# Changing a minibinder against a DUF892 family protein

The target is a DUF892 family protein from Flavobacterium, and the sequence used here may be just one domain of it.

Target sequence: MKIKTSTLEKTPNQKVPENKIALSLTEVTERFDEELKRRYWAENALLDLLPDLEKSATSYELVMAIKSHAIVTKHQIDRLLHVFDELEWHASGSRYEIMENLMDTARKSLEAKSGFKRDEAIVNSCKRIMQHEIAIYEKLLAYSRILEKDLAADYILKAIREEKTAHMVLSEIELKSIYSA

The binder is a minibinder of 94 residues.

Starting design: SLRALARDIAREVLRALRDMPGFSSPYAIFFIIFFVRAHIRDARDEGRLSRSEVRDLFRDVYSMVQRTGDFDLDPDEFDDYIDFFLDSDDDRRR

Here is the predicted structure of the unmutated complex.
């Protein structure tokens, strides 16, 4: 019993050391800023990649899904700009290796000679990109809630749901359109 | 009739939209096109549906889906998708 809760000192200005894994608000803010810049760069880079995937895809349903995702990606970029505005931060991009590698893999799918194999590779690489994006947006959502940024949290949650829908759409195409005539 | 077919397709679309993790106008429009195309493929390939009849079917389904009041579809996105589909379908049939 004797050390489970130290009697809080009544002396002013004494900081109790923290033994928990919680980040300070300053650390959360810095991570939020960096991840937002990475997300902004990544969505713009993806928007540049999607037309190449669209042109190479052969399944009509896959072409239409890529067109839909390009529009969704534009909406996500616009919402990210609003998030920067809410935070009174300068909107800028910061590239990072994980997304570059995922997009390089997607670009390599364009080299498949068979249209069926190319569509399969496009679907697989896009699903990996979307899984990564969901993971990053979940992290951003957590930061926005810690920082009590309600508008940012709403926009980020919307993006998470959009990416999950996109993943579902690609899974349906994979089962119904690409593999059956 | 085309109107009865539109009602059947709209029902399928509404079910898919209800199952979406979150509403998105571009993906809702994708599902409209996906289900319409699935129902008319043979008739279109065999020349039994004209370009204008297909356009009317798409618009009937869109109107029926939008009338639920729960789905805020973007009409400019929809028109662009229909035009792309019809132009691609005409090219493919040549």
């Amino acid at each position: 019993m004797k050390i489970k809760t130290s009697t809080l000192e009544k002396t002013p200005n004494q900081k109790v050391p923290e033994n928990k894994i919680a980040l300070s608000l300053t650390e959360v803010t810095e991570r939020f800023d960096e991840e937002l810049k990475r997300r902004y760069w990544a969505e713009n880079a993806l928007l540049d990649l999607l037309p190449d995937l669209e042109k190479s895809a052969t399944s009509y349903e896959l072409v239409m899904a890529i067109k839909s995702h390009a529009i969704v990606t534009k909406h996500q970029i616009d919402r990210l700009l609003h998030v920067f505005d809410e935070l009174e931060w300068h909107a800028s991009g910061s590239r990072y290796e994980i997304m570059e590698n995922l997009m390089d893999t997607a670009r390599k799918s364009l080299e498949a000679k068979s249209g069926f194999k190319r569509d399969e590779a496009i679907v697989n690489s896009c699903k990996r990109i979307m899984q990564h994006e969901i993971a990053i947006y979940e992290k951003l959502l957590a930061y926005s809630r810690i920082l009590e940024k309600d508008l940012a949290a709403d926009y980020i949650l919307k993006a998470i749901r959009e990416e999950k829908t996109a993943h579902m759409v690609l899974s349906e195409i994979e089962l119904k359109s690409i593999y059956s005539a | 009739s085309l109107r009865a077919l539109a009602r059947d397709i709209a029902r399928e679309v509404l079910r898919a939209l209800r199952d979406m993790p979150g509403f998105s106008s571009p993906y809702a429009i994708f599902f409209i096109i996906f289900f319409v195309r699935a129902h008319i493929r043979d008739a279109r390939d065999e020349g039994r549906l004209s370009r204008s009849e297909v356009r009317d079917l798409f618009r009937d389904v869109y109107s029926m889906v939008q009338r639920t009041g729960d789905f805020d579809l973007d009409p400019d996105e929809f028109d662009d998708y229909i035009d792309f589909f019809l132009d691609s379908d005409d090219d493919r049939r040549r």

The site is helical and draws mainly on two stretches of the target, around Y60 to H75 and K158 to I173. The binder meets it with a loop and with helices 2 and 4. All structures and binding effects described here are computed predictions, not measurements. Each mutant is built on the working design, the best so far, and is compared with it.

## P26Q

Q: Binder P26, in helix 2, packs against target S68, I71 and V72, and its backbone hydrogen-bonds to S68. What happens with glutamine here?

A: The mutant scores far below the working design and is set aside. No reliable pose emerges, so there are no new contacts to read. A flexible, polar side chain probably replaces the compact ring poorly against I71 and V72.

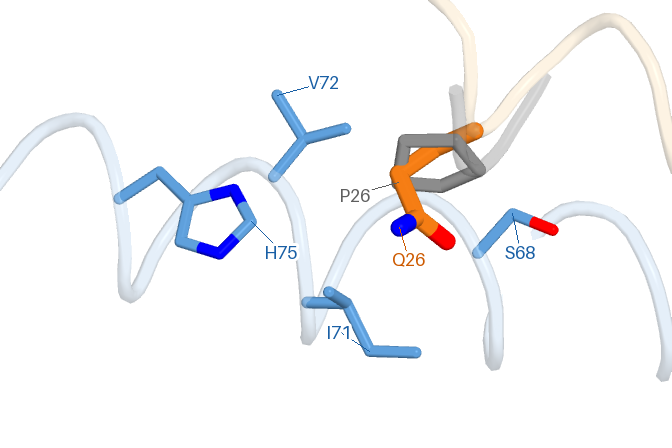
P26Q beside target S68, I71, V72 and H75, with the old side chain gray, the new one orange and target residues blue. Dashes in these pictures mark polar contacts in a single prediction; the description keeps to bonds found in a majority of the models.

## Y27I

Q: Binder Y27, in helix 2, touches target S68, H69, V72, T165, A166 and V169, and hydrogen-bonds to H69. How does isoleucine fare?

A: It scores far below the working design, so tyrosine stays. The model cannot place this mutant with confidence. Isoleucine is shorter and has no hydroxyl, so it likely neither spans the two target stretches nor replaces the bond to H69.

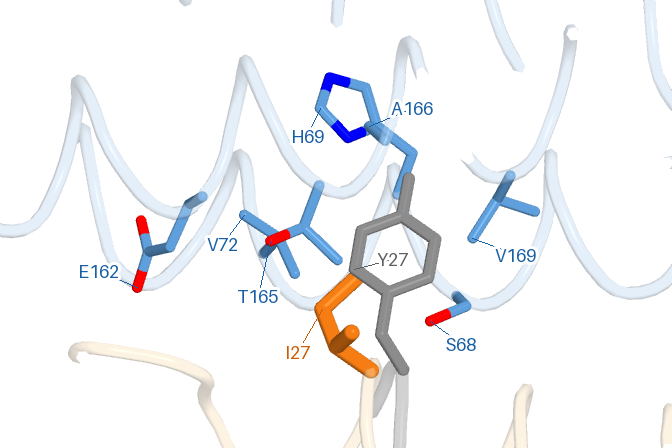
Y27I with target S68, H69, V72, E162, T165, A166 and V169.

## P21H

Q: In the binder's loop, P21 rests on target K164 and T165. What does histidine do there?

A: The mutant scores below the working design and is dropped. H21 touches K164 and R161 but no longer T165. The larger ring may sit less snugly, and the loop also loses proline's rigidity.

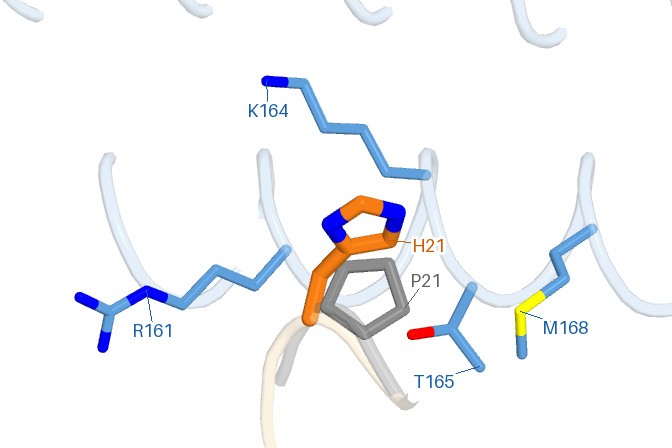
P21H with target R161, K164, T165 and M168.

## R92K

Q: Binder R92, in helix 4, only grazes target T58 and Y60. How does lysine compare?

A: The two score about level, and the change is not adopted. K92 makes no lasting contact with the target. Swapping one positive side chain for another at the fringe apparently matters little.

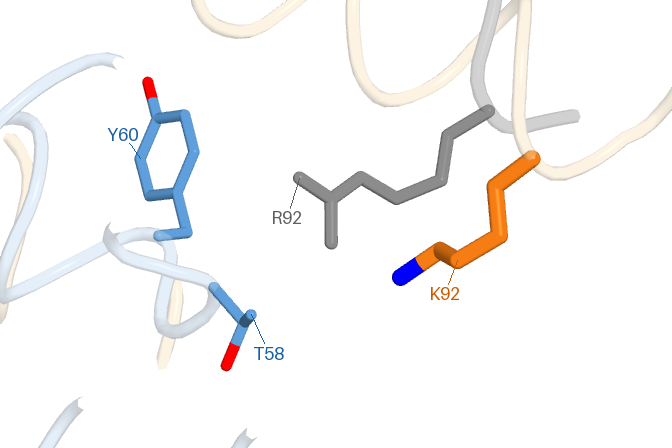
R92K near target T58 and Y60.

## M20L

Q: Binder M20, in the loop, lies against target T165. What follows from a change to leucine?

A: This mutant scores about even with the working design, which keeps methionine. L20 still packs on T165, while binder F31 loses touch with target M168. A similarly sized hydrophobic side chain seems to do the same job.

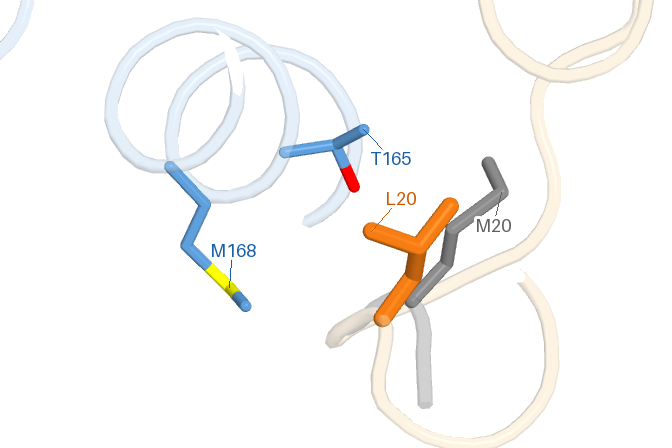
M20L with target T165 and M168.

## M20E

Q: What if binder M20, with its contact to target T165, becomes glutamate?

A: The mutant scores far below the working design and is discarded. Its pose is too uncertain to interpret. Since leucine is tolerated, the likely problem is a charge where nonpolar packing is needed, whether against the target or within the binder.

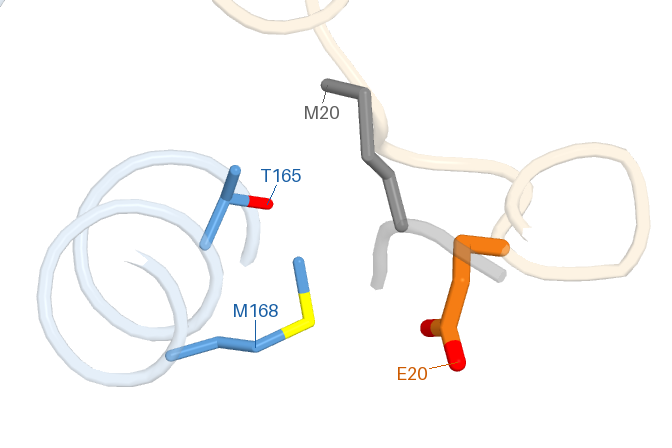
M20E laid onto the earlier design's pose, with target T165 and M168.

## R41N

Q: Binder R41, in helix 2, makes only glancing contact with target E61. What is the effect of asparagine?

A: The score is essentially unchanged, and arginine remains. N41 has no steady partner on the target. Despite their opposite charges, R41 and E61 probably meet too loosely to contribute much.

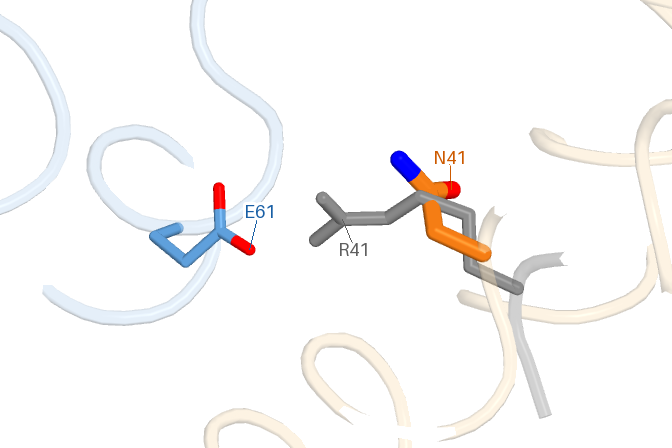
R41N near target E61.

## F30Y

Q: Binder F30, in helix 2, packs on target E61, M64, A65, V169 and I173. What does adding a hydroxyl do?

A: F30Y scores above the working design and is carried forward. Y30 keeps all those contacts except I173, and binder I33 now reaches target M64. The ring may settle a little differently, but the hydroxyl shows no hydrogen bond to the target, and the contacts do not clearly explain the gain.

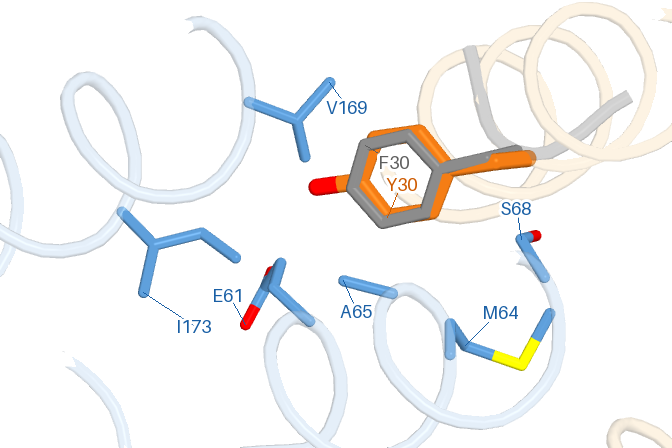
F30Y with target E61, M64, A65, S68, V169 and I173.

## R37E

Q: Binder R37, in helix 2, packs on target Y60 and forms a salt bridge with target E61. What comes of reversing its charge?

A: The mutant scores on a par with the working design and is not kept. E37 packs on Y60 and hydrogen-bonds to it, but sits near the like-charged E61. Binder R41 also comes close to another positive residue, target K176. The new bond may offset these repulsions, or the salt bridge may simply be worth little.

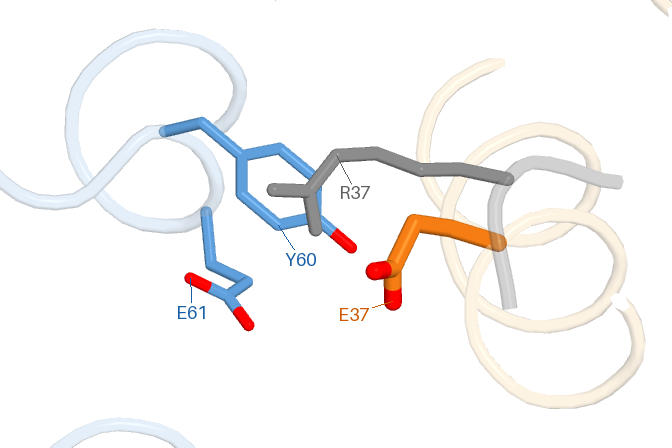
R37E with target Y60 and E61.

## F31Y and F34K

Q: In binder helix 2, F31 packs on target M168 and V169, and F34 on target E61. What happens when they become tyrosine and lysine together?

A: The double mutant scores above the working design, and both changes are kept. Y31 stays on V169, leaves M168 and hydrogen-bonds to target E172. K34 still lies against E61 and forms a salt bridge with E172, while binder R37 loses its bridge to E61.

A hydroxyl and a positive charge plausibly suit this acidic patch better than two plain aromatic rings. Neither change is tested alone, so the credit cannot be divided.

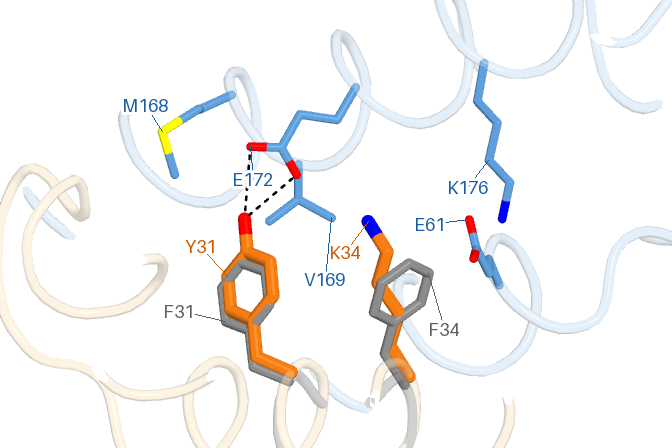
F31Y and F34K with target E61, M168, V169, E172 and K176.

## G22S and P26A

Q: Binder G22, in the loop, brushes target R161 and T165 in this model. Binder P26 packs on target S68, I71 and V72, with a backbone hydrogen bond to S68. How do serine at 22 and alanine at 26 fare together?

A: The pair scores far below the working design, and neither change survives. S22 touches target R161 and E162 and makes a backbone hydrogen bond to T165. A26 retains the S68 and I71 contacts but loses V72. Elsewhere, binder M20 gains target M168, binder P21 gains R161, and binder Y27 loses its packing on H69.

The added loop contacts evidently do not compensate. Poorer packing around V72 and H69 is a plausible cause, though this mutant cannot separate the two changes.

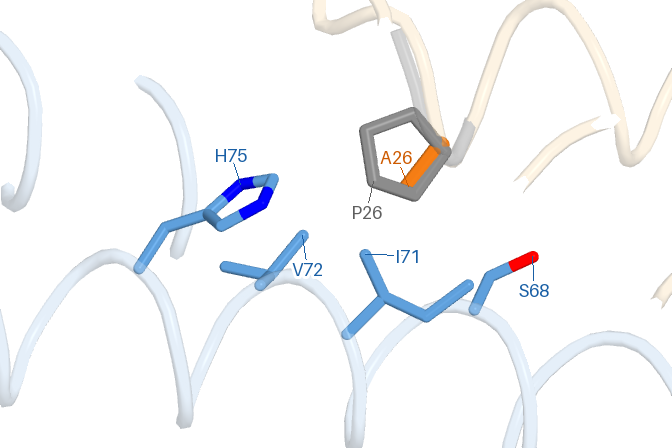
P26A with target S68, I71, V72 and H75.

## R37Y

Q: In the working design, binder R37 now only packs on target Y60. What does tyrosine do in its place?

A: It scores above the working design and is adopted. Yet Y37 has no steady target contact in this model, and binder E77 loses its packing on target I71. The contacts do not account for the improvement.

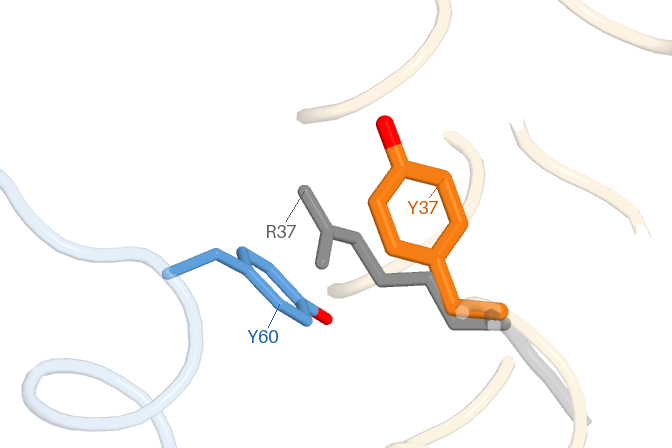
R37Y near target Y60.

## G22S

Q: The backbone of binder G22 hydrogen-bonds to target T165 in the current working design. What does serine do on its own?

A: G22S scores below the working design, so glycine stays. S22 packs on target R161 but lacks the bond to T165, and binder F85 picks up target M64. Glycine may allow a loop shape that serine strains. The lost bond cannot be the whole story, since serine makes it in the mutant with P26A. That pair's larger drop suggests that P26A has a cost too, although the backgrounds differ at position 37.

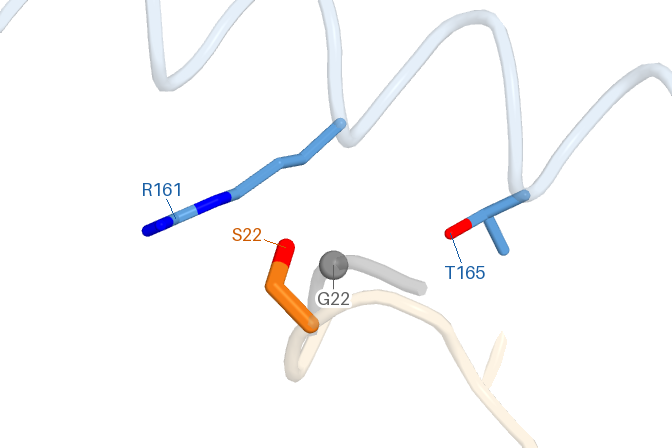
G22S with target R161 and T165.

## P21Y

Q: Binder P21 now packs on target K164, T165 and M168. How does the loop respond to tyrosine?

A: The mutant scores far below the working design and is left behind. Y21 keeps only M168. Binder M20 and G22 both lose T165, and binder P26 loses target H75, while binder L73 and E77 gain target I71. As with histidine, a larger ring replaces proline and the T165 contact goes. Here it seems to dislodge the neighboring loop residues as well.

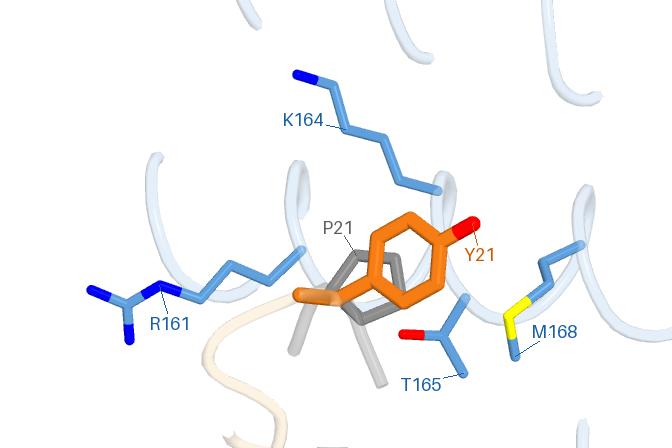
P21Y with target R161, K164, T165 and M168.

## Y81F

Q: Binder Y81, in helix 4, packs on target M64, K67, S68 and I71, and hydrogen-bonds to S68, including its backbone. What does removing the hydroxyl do?

A: The mutant scores above the working design and takes its place. F81 keeps the same packing partners without the hydrogen bonds, and binder F85 gains target M64. Burying a hydroxyl means stripping water from it, and these bonds may not repay that cost.

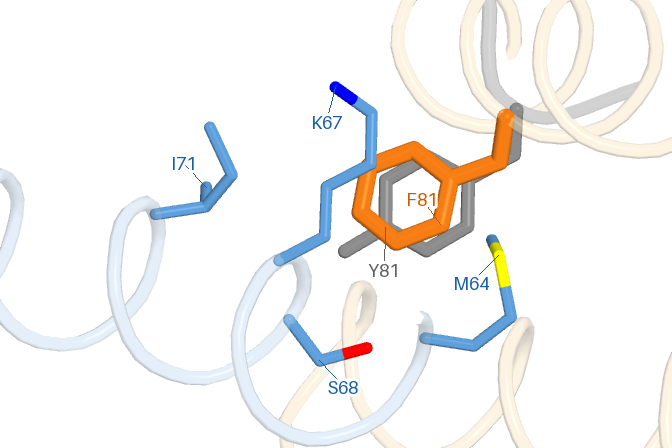
Y81F with target M64, K67, S68 and I71.

## The resulting design

The best design carries F30Y, F31Y, F34K, R37Y and Y81F. It scores far above the starting design, and its interface is predicted with confidence. In this model, binder Y37 does rest on target Y60, and binder E77 again touches target I71.

Final design: SLRALARDIAREVLRALRDMPGFSSPYAIYYIIKFVYAHIRDARDEGRLSRSEVRDLFRDVYSMVQRTGDFDLDPDEFDDFIDFFLDSDDDRRR

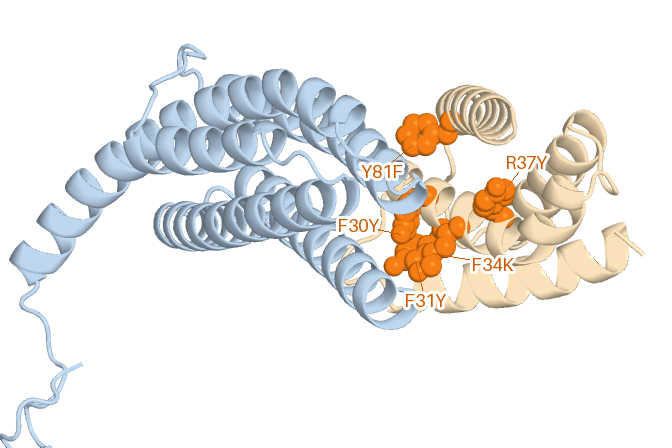
The final complex, with the target pale blue, the binder pale orange and side chains that differ from the start as orange spheres.

## What this target wants from a binder

The predictions favor a core built on binder P26 and Y27. The compact proline fits against target S68, I71 and V72, while the tyrosine spans both target stretches and hydrogen-bonds to H69. In the binder's loop, they favor a hydrophobic residue at 20, proline at 21 and glycine at 22, all gathered around target T165.

Around target M64, the favored side chains are largely nonpolar: binder Y30, I33 and F81, supported by F84 and F85, which are not varied here. Near target E61 and E172, the predictions prefer binder Y31 and K34 as a pair, supplying a hydrogen-bond donor and a positive charge. Tyrosine is favored at binder position 37 for unclear reasons, and the changes tried at 41 and 92 make little difference.

The predictions argue against glutamate at binder position 20, larger rings at 21, serine at 22, glutamine at 26 and isoleucine at 27. They also caution against keeping a polar bond for its own sake, since the design scores higher without the hydroxyl at 81.